Biochemist: The target is a bacterial RNA-binding S4 domain-containing protein, possibly just one domain of it: MRLDVFLKASGVIKRRSLANELCDRGLVSVNGAKGKAGRVLKEGDIVDVKVGMYKYKLEVLSLPERKVNRLTEENFRILEKSVEKVDG

The starting binder is a nanobody, numbered sequentially along its chain: EVQLVESGGGLVQPGGSLRLSCTASGMIFSIYSMGWYRQAPGNQRELAATIRSSGNTYYADSVKGRFTISRDKNTVYLQMNSLKPEDTAVYYCHLIERVSRYRYGHYWGQGTQVTVSS

This is the structural model for those sequences.
Amino acid sequence: MRLDVFLKASGVIKRRSLANELCDRGLVSVNGAKGKAGRVLKEGDIVDVKVGMYKYKLEVLSLPERKVNRLTEENFRILEKSVEKVDG
Amino acid sequence: EVQLVESGGGLVQPGGSLRLSCTASGMIFSIYSMGWYRQAPGNQRELAATIRSSGNTYYADSVKGRFTISRDKNTVYLQMNSLKPEDTAVYYCHLIERVSRYRYGHYWGQGTQVTVSS
């Protein structure tokens, strides 16, 4: 499953076009490296994404071979969800 | 089919320590990870610590340096040191079973209360 498809199907990013934009802007990483929208994910991959004020850390588990509308807890889990604060 | 039995919760003063344990039983194809989630009143359940069968660990930032997760076969432990009132929560054992490359199962314990209060 492509990274951009995964981000939309997980529900973390509402639109695939936004997922592509975040990847291009360097706001998504896979295992610590810049995440390309077309990267094929595998079991154990750690996906970090920054969208608006939110930061998510996701762990990939199983992924369906075909496109699906929505992923479940069989497919990934959230390791961290936090609000990025700008003020010190 | 998989059952998780937790122990070790309780009441402790700030700065104190507790050790949680959880043993998995039943038919298990393979364990992908075991770990601990916690839920304080009014909050969503959040991951505290997890350990993969590969040995890789992950800790929430709020517990890093104070909590240590370890595993021996089907038993996972959480050593909780330097406890703070903010650590007060119900702690749930969690297991991810890898049935196949396409199928993962999630299992949860009943929860054990940890209360940190003076």
């Amino acid at each position: 499953m492509r990274l951009d498809v995964f981000l939309k199907a997980s529900g973390v990013i509402k639109r695939r076009s936004l997922a592509n934009e975040l990847c291009d802007r360097g706001l998504v990483s896979v295992n610590g490296a810049k995440g390309k929208a077309g990267r094929v994910l595998k079991e154990g991959d750690i996906v970090d994404v920054k969208v608006g004020m939110y930061k998510y850390k996701l762990e990939v588990l199983s992924l369906p071979e075909r496109k699906v509308n929505r992923l479940t807890e069989e497919n990934f889990r959230i390791l961290e969800k936090s609000v990025e604060k700008v003020d010190g | 089919e998989v059952q998780l039995v937790e122990s070790g919760g309780g009441l402790v003063q700030p700065g104190g320590s507790l050790r949680l344990s959880c043993t998995a039983s039943g038919m298990i194809f393979s364990i992908y990870s075991m770990g601990w989630y916690r839920q304080a009143p009014g909050n969503q359940r959040e991951l505290a610590a997890t350990i993969r069968s590969s040995g890789n660990t992950y800790y929430a930032d709020s517990v890093k340096g104070r909590f240590t997760i370890s595993r021996d076969k089907n038993t996972v432990y959480l050593q909780m040191n330097s406890l703070k009132p903010e650590d007060t929560a119900v702690y749930y054992c969690h297991l991810i079973e890898r049935v196949s490359r396409y199928r993962y199962g999630h299992y949860w314990g009943q929860g054990t209360q940890v209360t940190v209060s003076s």

How does it sit?

Structural biologist: It covers an acidic stretch of target strands and loops. Its CDR1 and CDR2 reach target Glu43, Glu59, Arg77 and Leu79, while CDR3 runs across Leu61 toward Glu65 and Glu73. Every structure here, and every mutation's effect, is inferred from computer predictions rather than measured.

Biochemist: Does predicted binding rise after binder Tyr104 to Phe, in CDR3?

Structural biologist: No, it stays about flat. Phe still packs on target Glu43, Leu61 and Ser62, so the lost hydrogen bond to Glu43 seems dispensable. The parent, meaning the best design so far, stays.

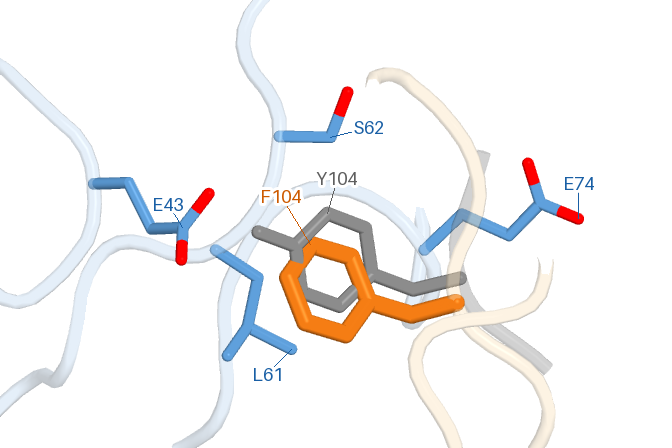
Tyr104 to Phe near target Glu43, Leu61 and Ser62, with the old side chain gray, the new one orange and target residues blue. Only one of the repeated predictions is pictured each time, with dashes for its possible hydrogen bonds; the discussion ignores those that don't recur across predictions.

Biochemist: If Tyr32 to Lys, in CDR1, were the only difference from the parent, would modelled binding hold?

Structural biologist: No, it would fall sharply, with no reliable placement of the binder. Tyr32 lies against target Glu43, Glu59 and Leu61 and hydrogen-bonds to Glu59. A complementary charge apparently cannot replace that ring.

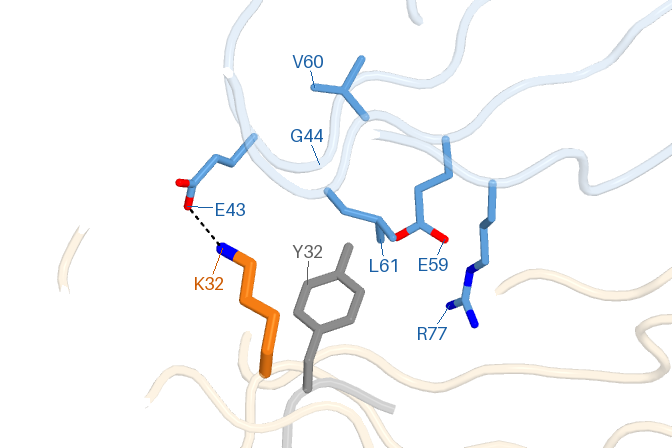
Tyr32 to Lys near target Glu43, Glu59 and Leu61.

Biochemist: Tell me whether Tyr32 to Met affects binding.

Structural biologist: It seems to: predicted binding is much weaker, and the pose again uncertain. Met is hydrophobic, but lacks the flat face and hydrogen-bond donor this site probably needs.

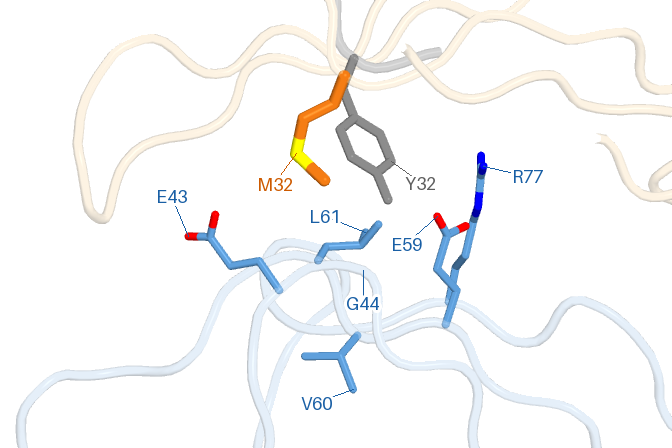
Tyr32 to Met near target Glu43, Glu59 and Leu61.

Biochemist: Does Ile96 to Trp, in CDR3, raise predicted binding?

Structural biologist: No, it falls steeply, and no trustworthy pose emerges. Ile96 nestles against target Leu61 and Arg77, where an indole may simply not fit.

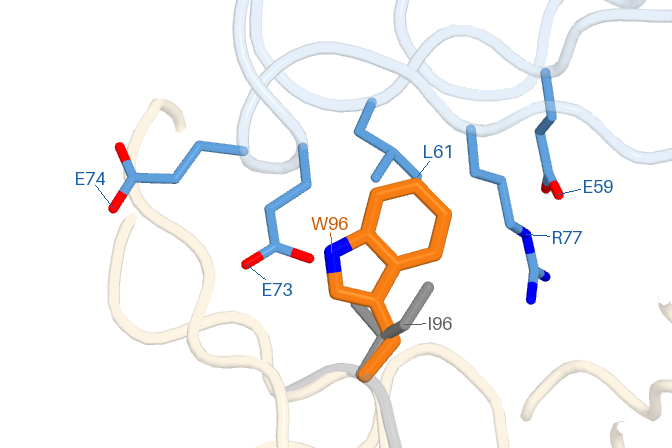
Ile96 to Trp, laid onto the parent's pose, near target Leu61 and Arg77.

Biochemist: With only Tyr104 to Trp, would modelled binding stay the same?

Structural biologist: No, it would increase greatly. Trp keeps the packing on target Glu43, Leu61 and Ser62 without the hydrogen bond. Binder Tyr102 gains contact with target Pro64, and binder His106 with target Glu74, though other contacts lapse. The larger ring may seat CDR3 better. This becomes the parent.

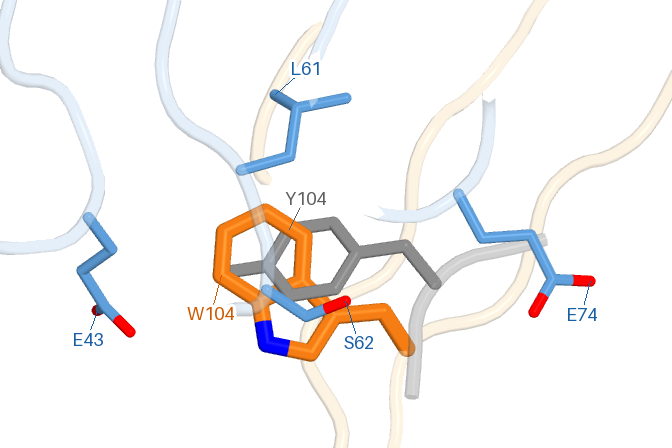
Tyr104 to Trp near target Glu43, Leu61, Ser62 and Glu74.

Biochemist: Does Tyr32 to Trp make a difference?

Structural biologist: It seems to: predicted binding improves. Trp keeps the hydrogen bond to target Glu59 and the contact with Leu61, while its packing moves from Glu59 to Glu43 and Gly44. A broader ring that still donates a hydrogen bond appears to suit the site. Trp32 is carried forward.

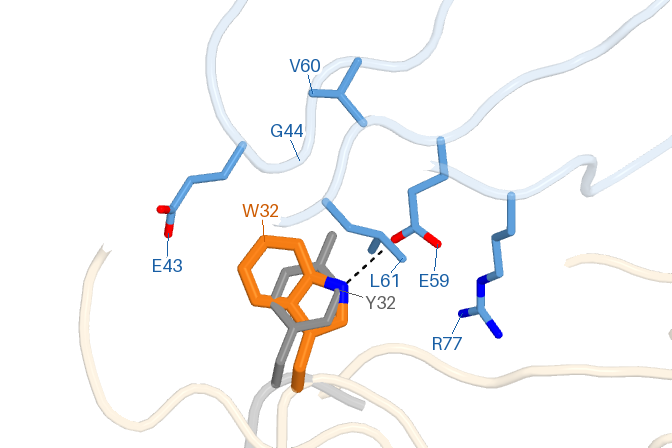
Tyr32 to Trp near target Glu43, Gly44, Glu59 and Leu61.

Biochemist: Is binding predicted to rise after Tyr58 to Leu, in CDR2?

Structural biologist: No, it falls. Tyr58 covers target Ile46, Lys57 and Leu79, and Leu no longer reaches Ile46, perhaps offering too little surface. Binder Lys64 also loses its salt bridge to target Glu80.

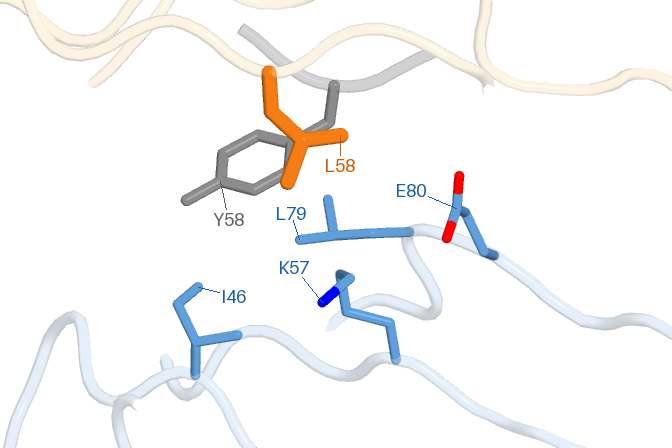
Tyr58 to Leu near target Ile46, Lys57 and Leu79.

Biochemist: Would modelled binding be unchanged with Arg52 to Lys and Tyr58 to Trp, both in CDR2?

Structural biologist: No, it would drop a long way. Lys keeps the salt bridge to target Glu59 but loses Arg's packing and backbone hydrogen bond at Gly44. Trp58 leaves target Ile46 and Lys57, resting on Leu79 and Glu80. Either mutation could be responsible.

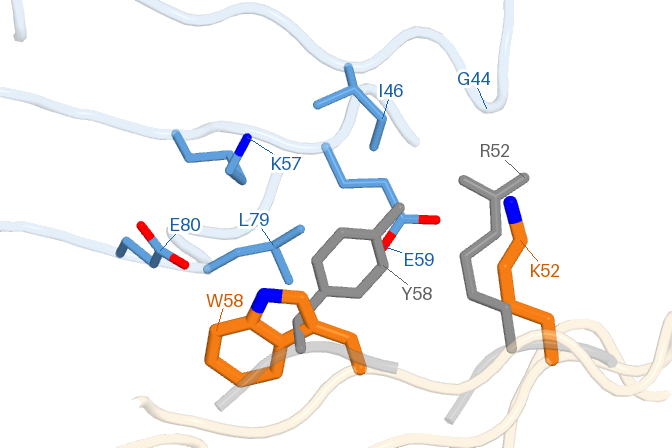
Arg52 to Lys and Tyr58 to Trp near target Gly44, Lys57, Glu59 and Leu79.

Biochemist: Tell me whether Trp104 to Arg with Gly105 to Pro affects binding.

Structural biologist: It seems to: predicted binding strengthens. Like Trp, Arg packs on target Leu61 and Ser62, but it adds a salt bridge to Glu43, a hydrogen bond to Leu61's backbone, and a bond from its own backbone to Glu74. Pro105 only grazes Glu74, where Gly had no lasting contact, and might stiffen the loop. Their contributions can't be separated, and both join the parent.

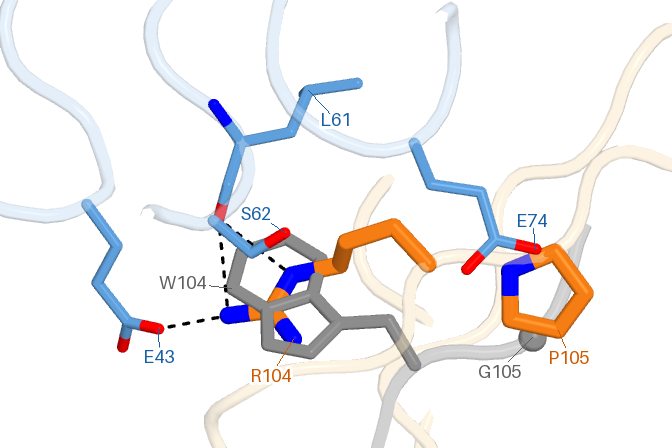
Trp104 to Arg and Gly105 to Pro near target Glu43, Leu61, Ser62 and Glu74.

Biochemist: Does predicted binding rise with Ser33 to Arg in CDR1 and Tyr102 to Arg in CDR3?

Structural biologist: No, it plunges, leaving no dependable pose. Ser33 hydrogen-bonds to target Arg77, where another Arg could bring crowding and repulsion. Tyr102's ring, which rests on target Pro64 and Glu65, goes too, so the cause is ambiguous.

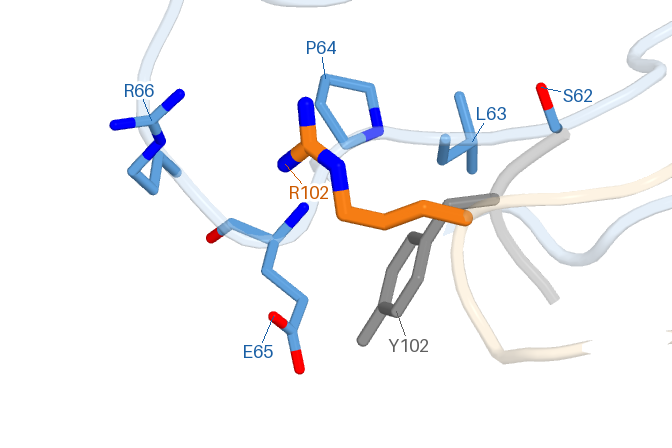
Tyr102 to Arg near target Ser62, Pro64 and Glu65.

Biochemist: If Arg103 to Pro, in CDR3, were the sole change, would modelled binding hold?

Structural biologist: No, it would decrease greatly. Pro still touches target Glu74 but cannot make Arg's salt bridge to it. Binder Tyr102 also loses its backbone hydrogen bond to target Ser62, so the loop may be disturbed as well.

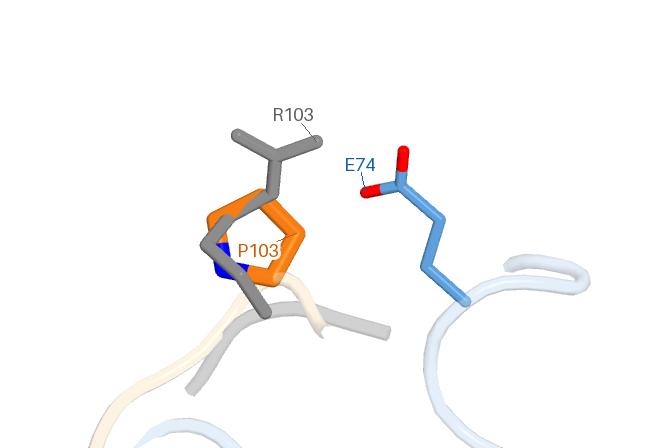
Arg103 to Pro beside target Glu74.

Biochemist: Do Arg52 to Glu and Arg103 to Lys together affect binding?

Structural biologist: They seem to: predicted binding weakens greatly. The pose shifts, and neither new residue keeps a stable contact, so the salt bridges to target Glu59 and Glu74 vanish. Glu52 plausibly repels Glu59, but Lys103 may share the blame.

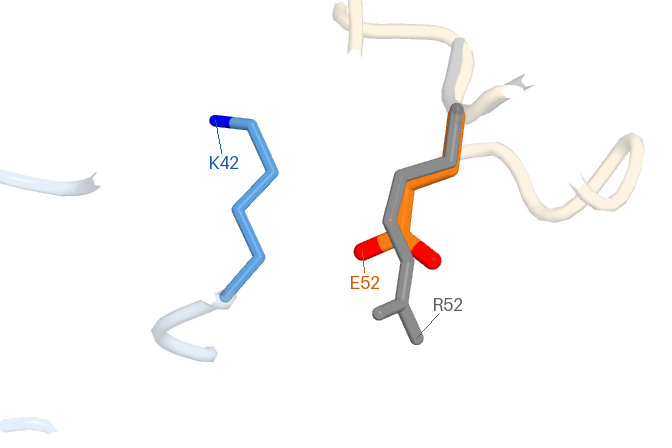
Arg52 to Glu near target Lys42, with the parent laid onto the variant's pose.

Biochemist: Does Arg104 to Ser increase predicted binding?

Structural biologist: No, it decreases. Ser hydrogen-bonds to target Ser62 and keeps the backbone bond to Glu74, but gives up the Glu43 salt bridge and the hold on Leu61. Pro105 is still present, so Arg's side chain appears to contribute in its own right.

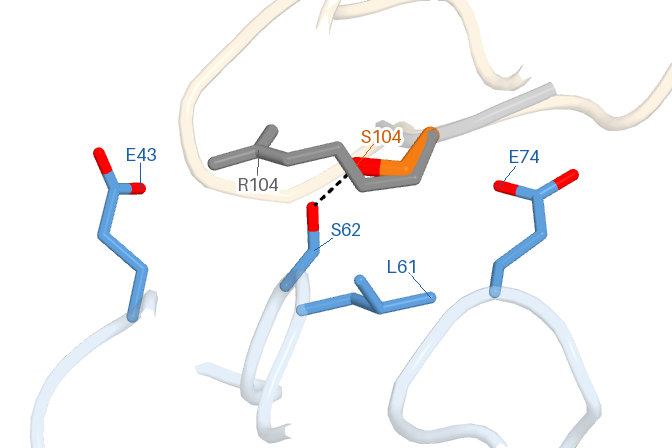
Arg104 to Ser near target Glu43, Leu61, Ser62 and Glu74.

Biochemist: Would modelled binding remain the same with just Arg101 to Lys, in CDR3?

Structural biologist: Yes, roughly. Either side chain only brushes target Glu43 and Ser62, and the charge is conserved, so little seems at stake. The parent keeps Arg101.

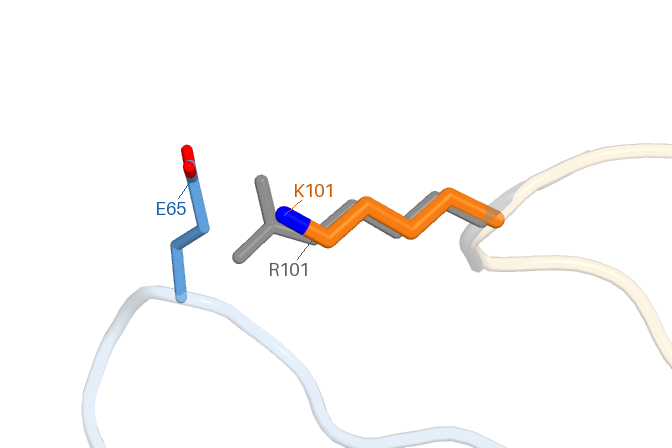
Arg101 to Lys near target Glu65.

Biochemist: Tell me whether Tyr58 to Lys matters.

Structural biologist: It seems to: predicted binding is far weaker, with no convincing pose. In this parent, Tyr58 packs on target Lys57 and Leu79 and hydrogen-bonds to Glu80 and Leu79's backbone. Lys removes the ring and would put a like charge near Lys57.

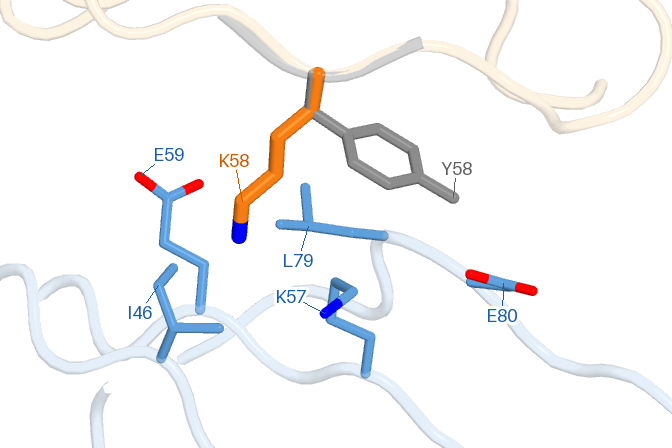
Tyr58 to Lys, laid onto the parent's pose, near target Lys57, Leu79 and Glu80.

Biochemist: Does predicted binding go up after Ser33 to Leu?

Structural biologist: No, it drops sharply. Leu presses on target Arg77 instead of hydrogen-bonding to it. Binder Trp32 loses target Glu59 and Leu61, and binder Ile96 loses Arg77, which suggests the extra bulk pries its neighbours away.

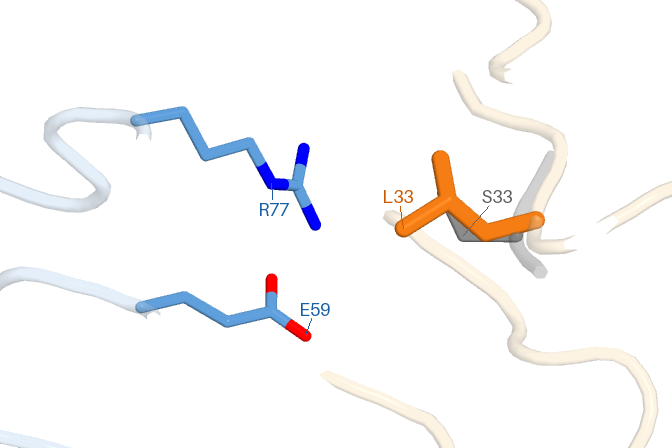
Ser33 to Leu near target Glu59 and Arg77.

Biochemist: With Arg98 to Trp alone, in CDR3, would modelled binding be unchanged?

Structural biologist: No, it would decrease. The salt bridge to target Glu43 becomes a hydrogen bond from a neutral ring, probably a poorer match for this acidic patch.

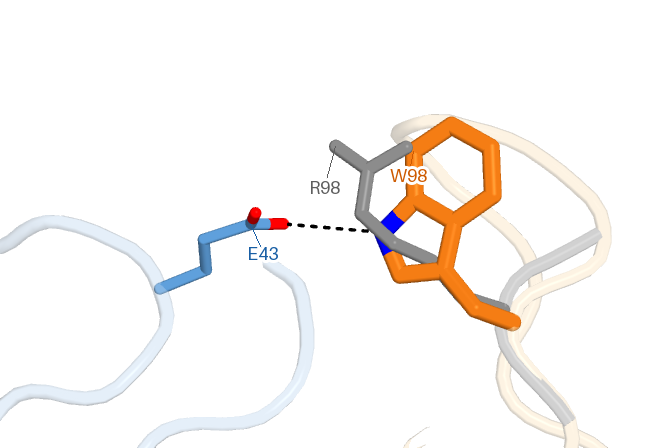
Arg98 to Trp beside target Glu43.

Biochemist: Does Tyr58 to Phe affect binding?

Structural biologist: It doesn't appear to in the predictions. Phe loses the hydroxyl's hydrogen bonds but packs on target Lys57, Leu79 and Glu80. Set beside Leu and Lys, that suggests the ring is what counts. The parent keeps Tyr58.

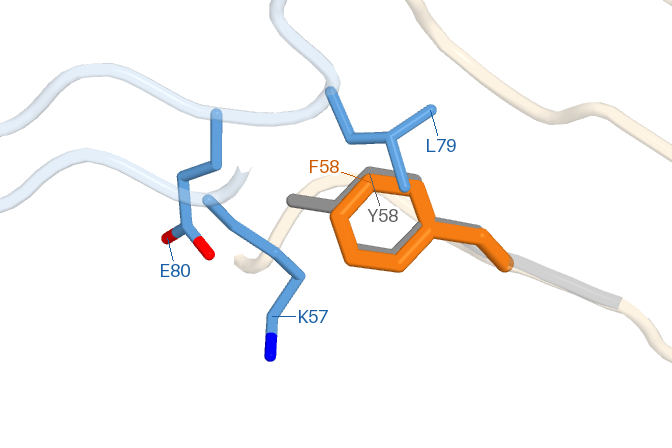
Tyr58 to Phe near target Lys57, Leu79 and Glu80.

Biochemist: Does predicted binding rise after Arg103 to Tyr?

Structural biologist: No, it falls a long way. Like Pro, Tyr touches target Glu74 without a salt bridge, and binder Tyr102 again loses its backbone bond to target Ser62. Contact alone seems insufficient here.

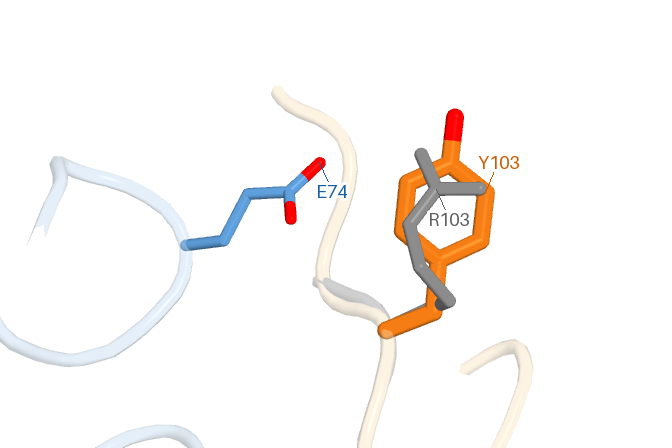
Arg103 to Tyr beside target Glu74.

Biochemist: Which design comes out best overall?

Structural biologist: The one carrying Tyr32 to Trp, Tyr104 to Arg and Gly105 to Pro. It has a confidently modelled interface and far better predicted binding than the start: EVQLVESGGGLVQPGGSLRLSCTASGMIFSIWSMGWYRQAPGNQRELAATIRSSGNTYYADSVKGRFTISRDKNTVYLQMNSLKPEDTAVYYCHLIERVSRYRRPHYWGQGTQVTVSS

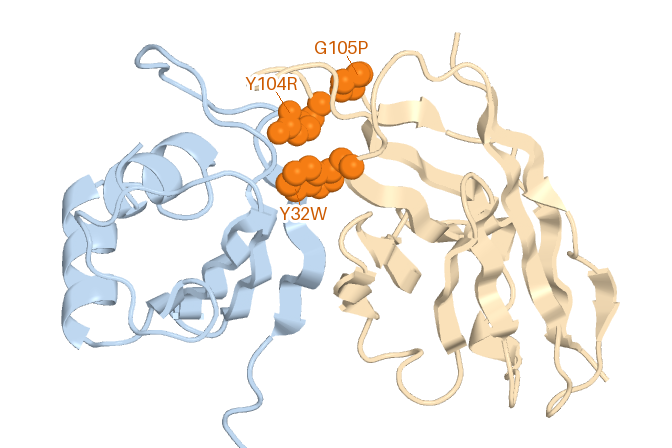
The final complex, target pale blue and binder pale orange, with side chains that differ from the start as orange spheres.

Biochemist: So what does this target want from a binder?

Structural biologist: The predictions favor arginines facing its glutamates: binder Arg98 and Arg104 at Glu43, Arg103 at Glu74, and probably Arg52 at Glu59, though that one changes only alongside other mutations. Position 104 also does well with Trp, and does best as Arg paired with Pro105.

They favor an aromatic hydrogen-bond donor at binder position 32, preferably Trp, over target Glu43, Gly44, Glu59 and Leu61, and Tyr or Phe at 58 over target Lys57 and Leu79. Around target Arg77, they favor the binder's small, polar Ser33 and compact Ile96.

They argue against adding bulk at 33 or 96, removing the charge at 98 or 103, shrinking 104 to Ser, and trading the rings at 32 or 58 for flexible chains, even positively charged ones on this acidic surface.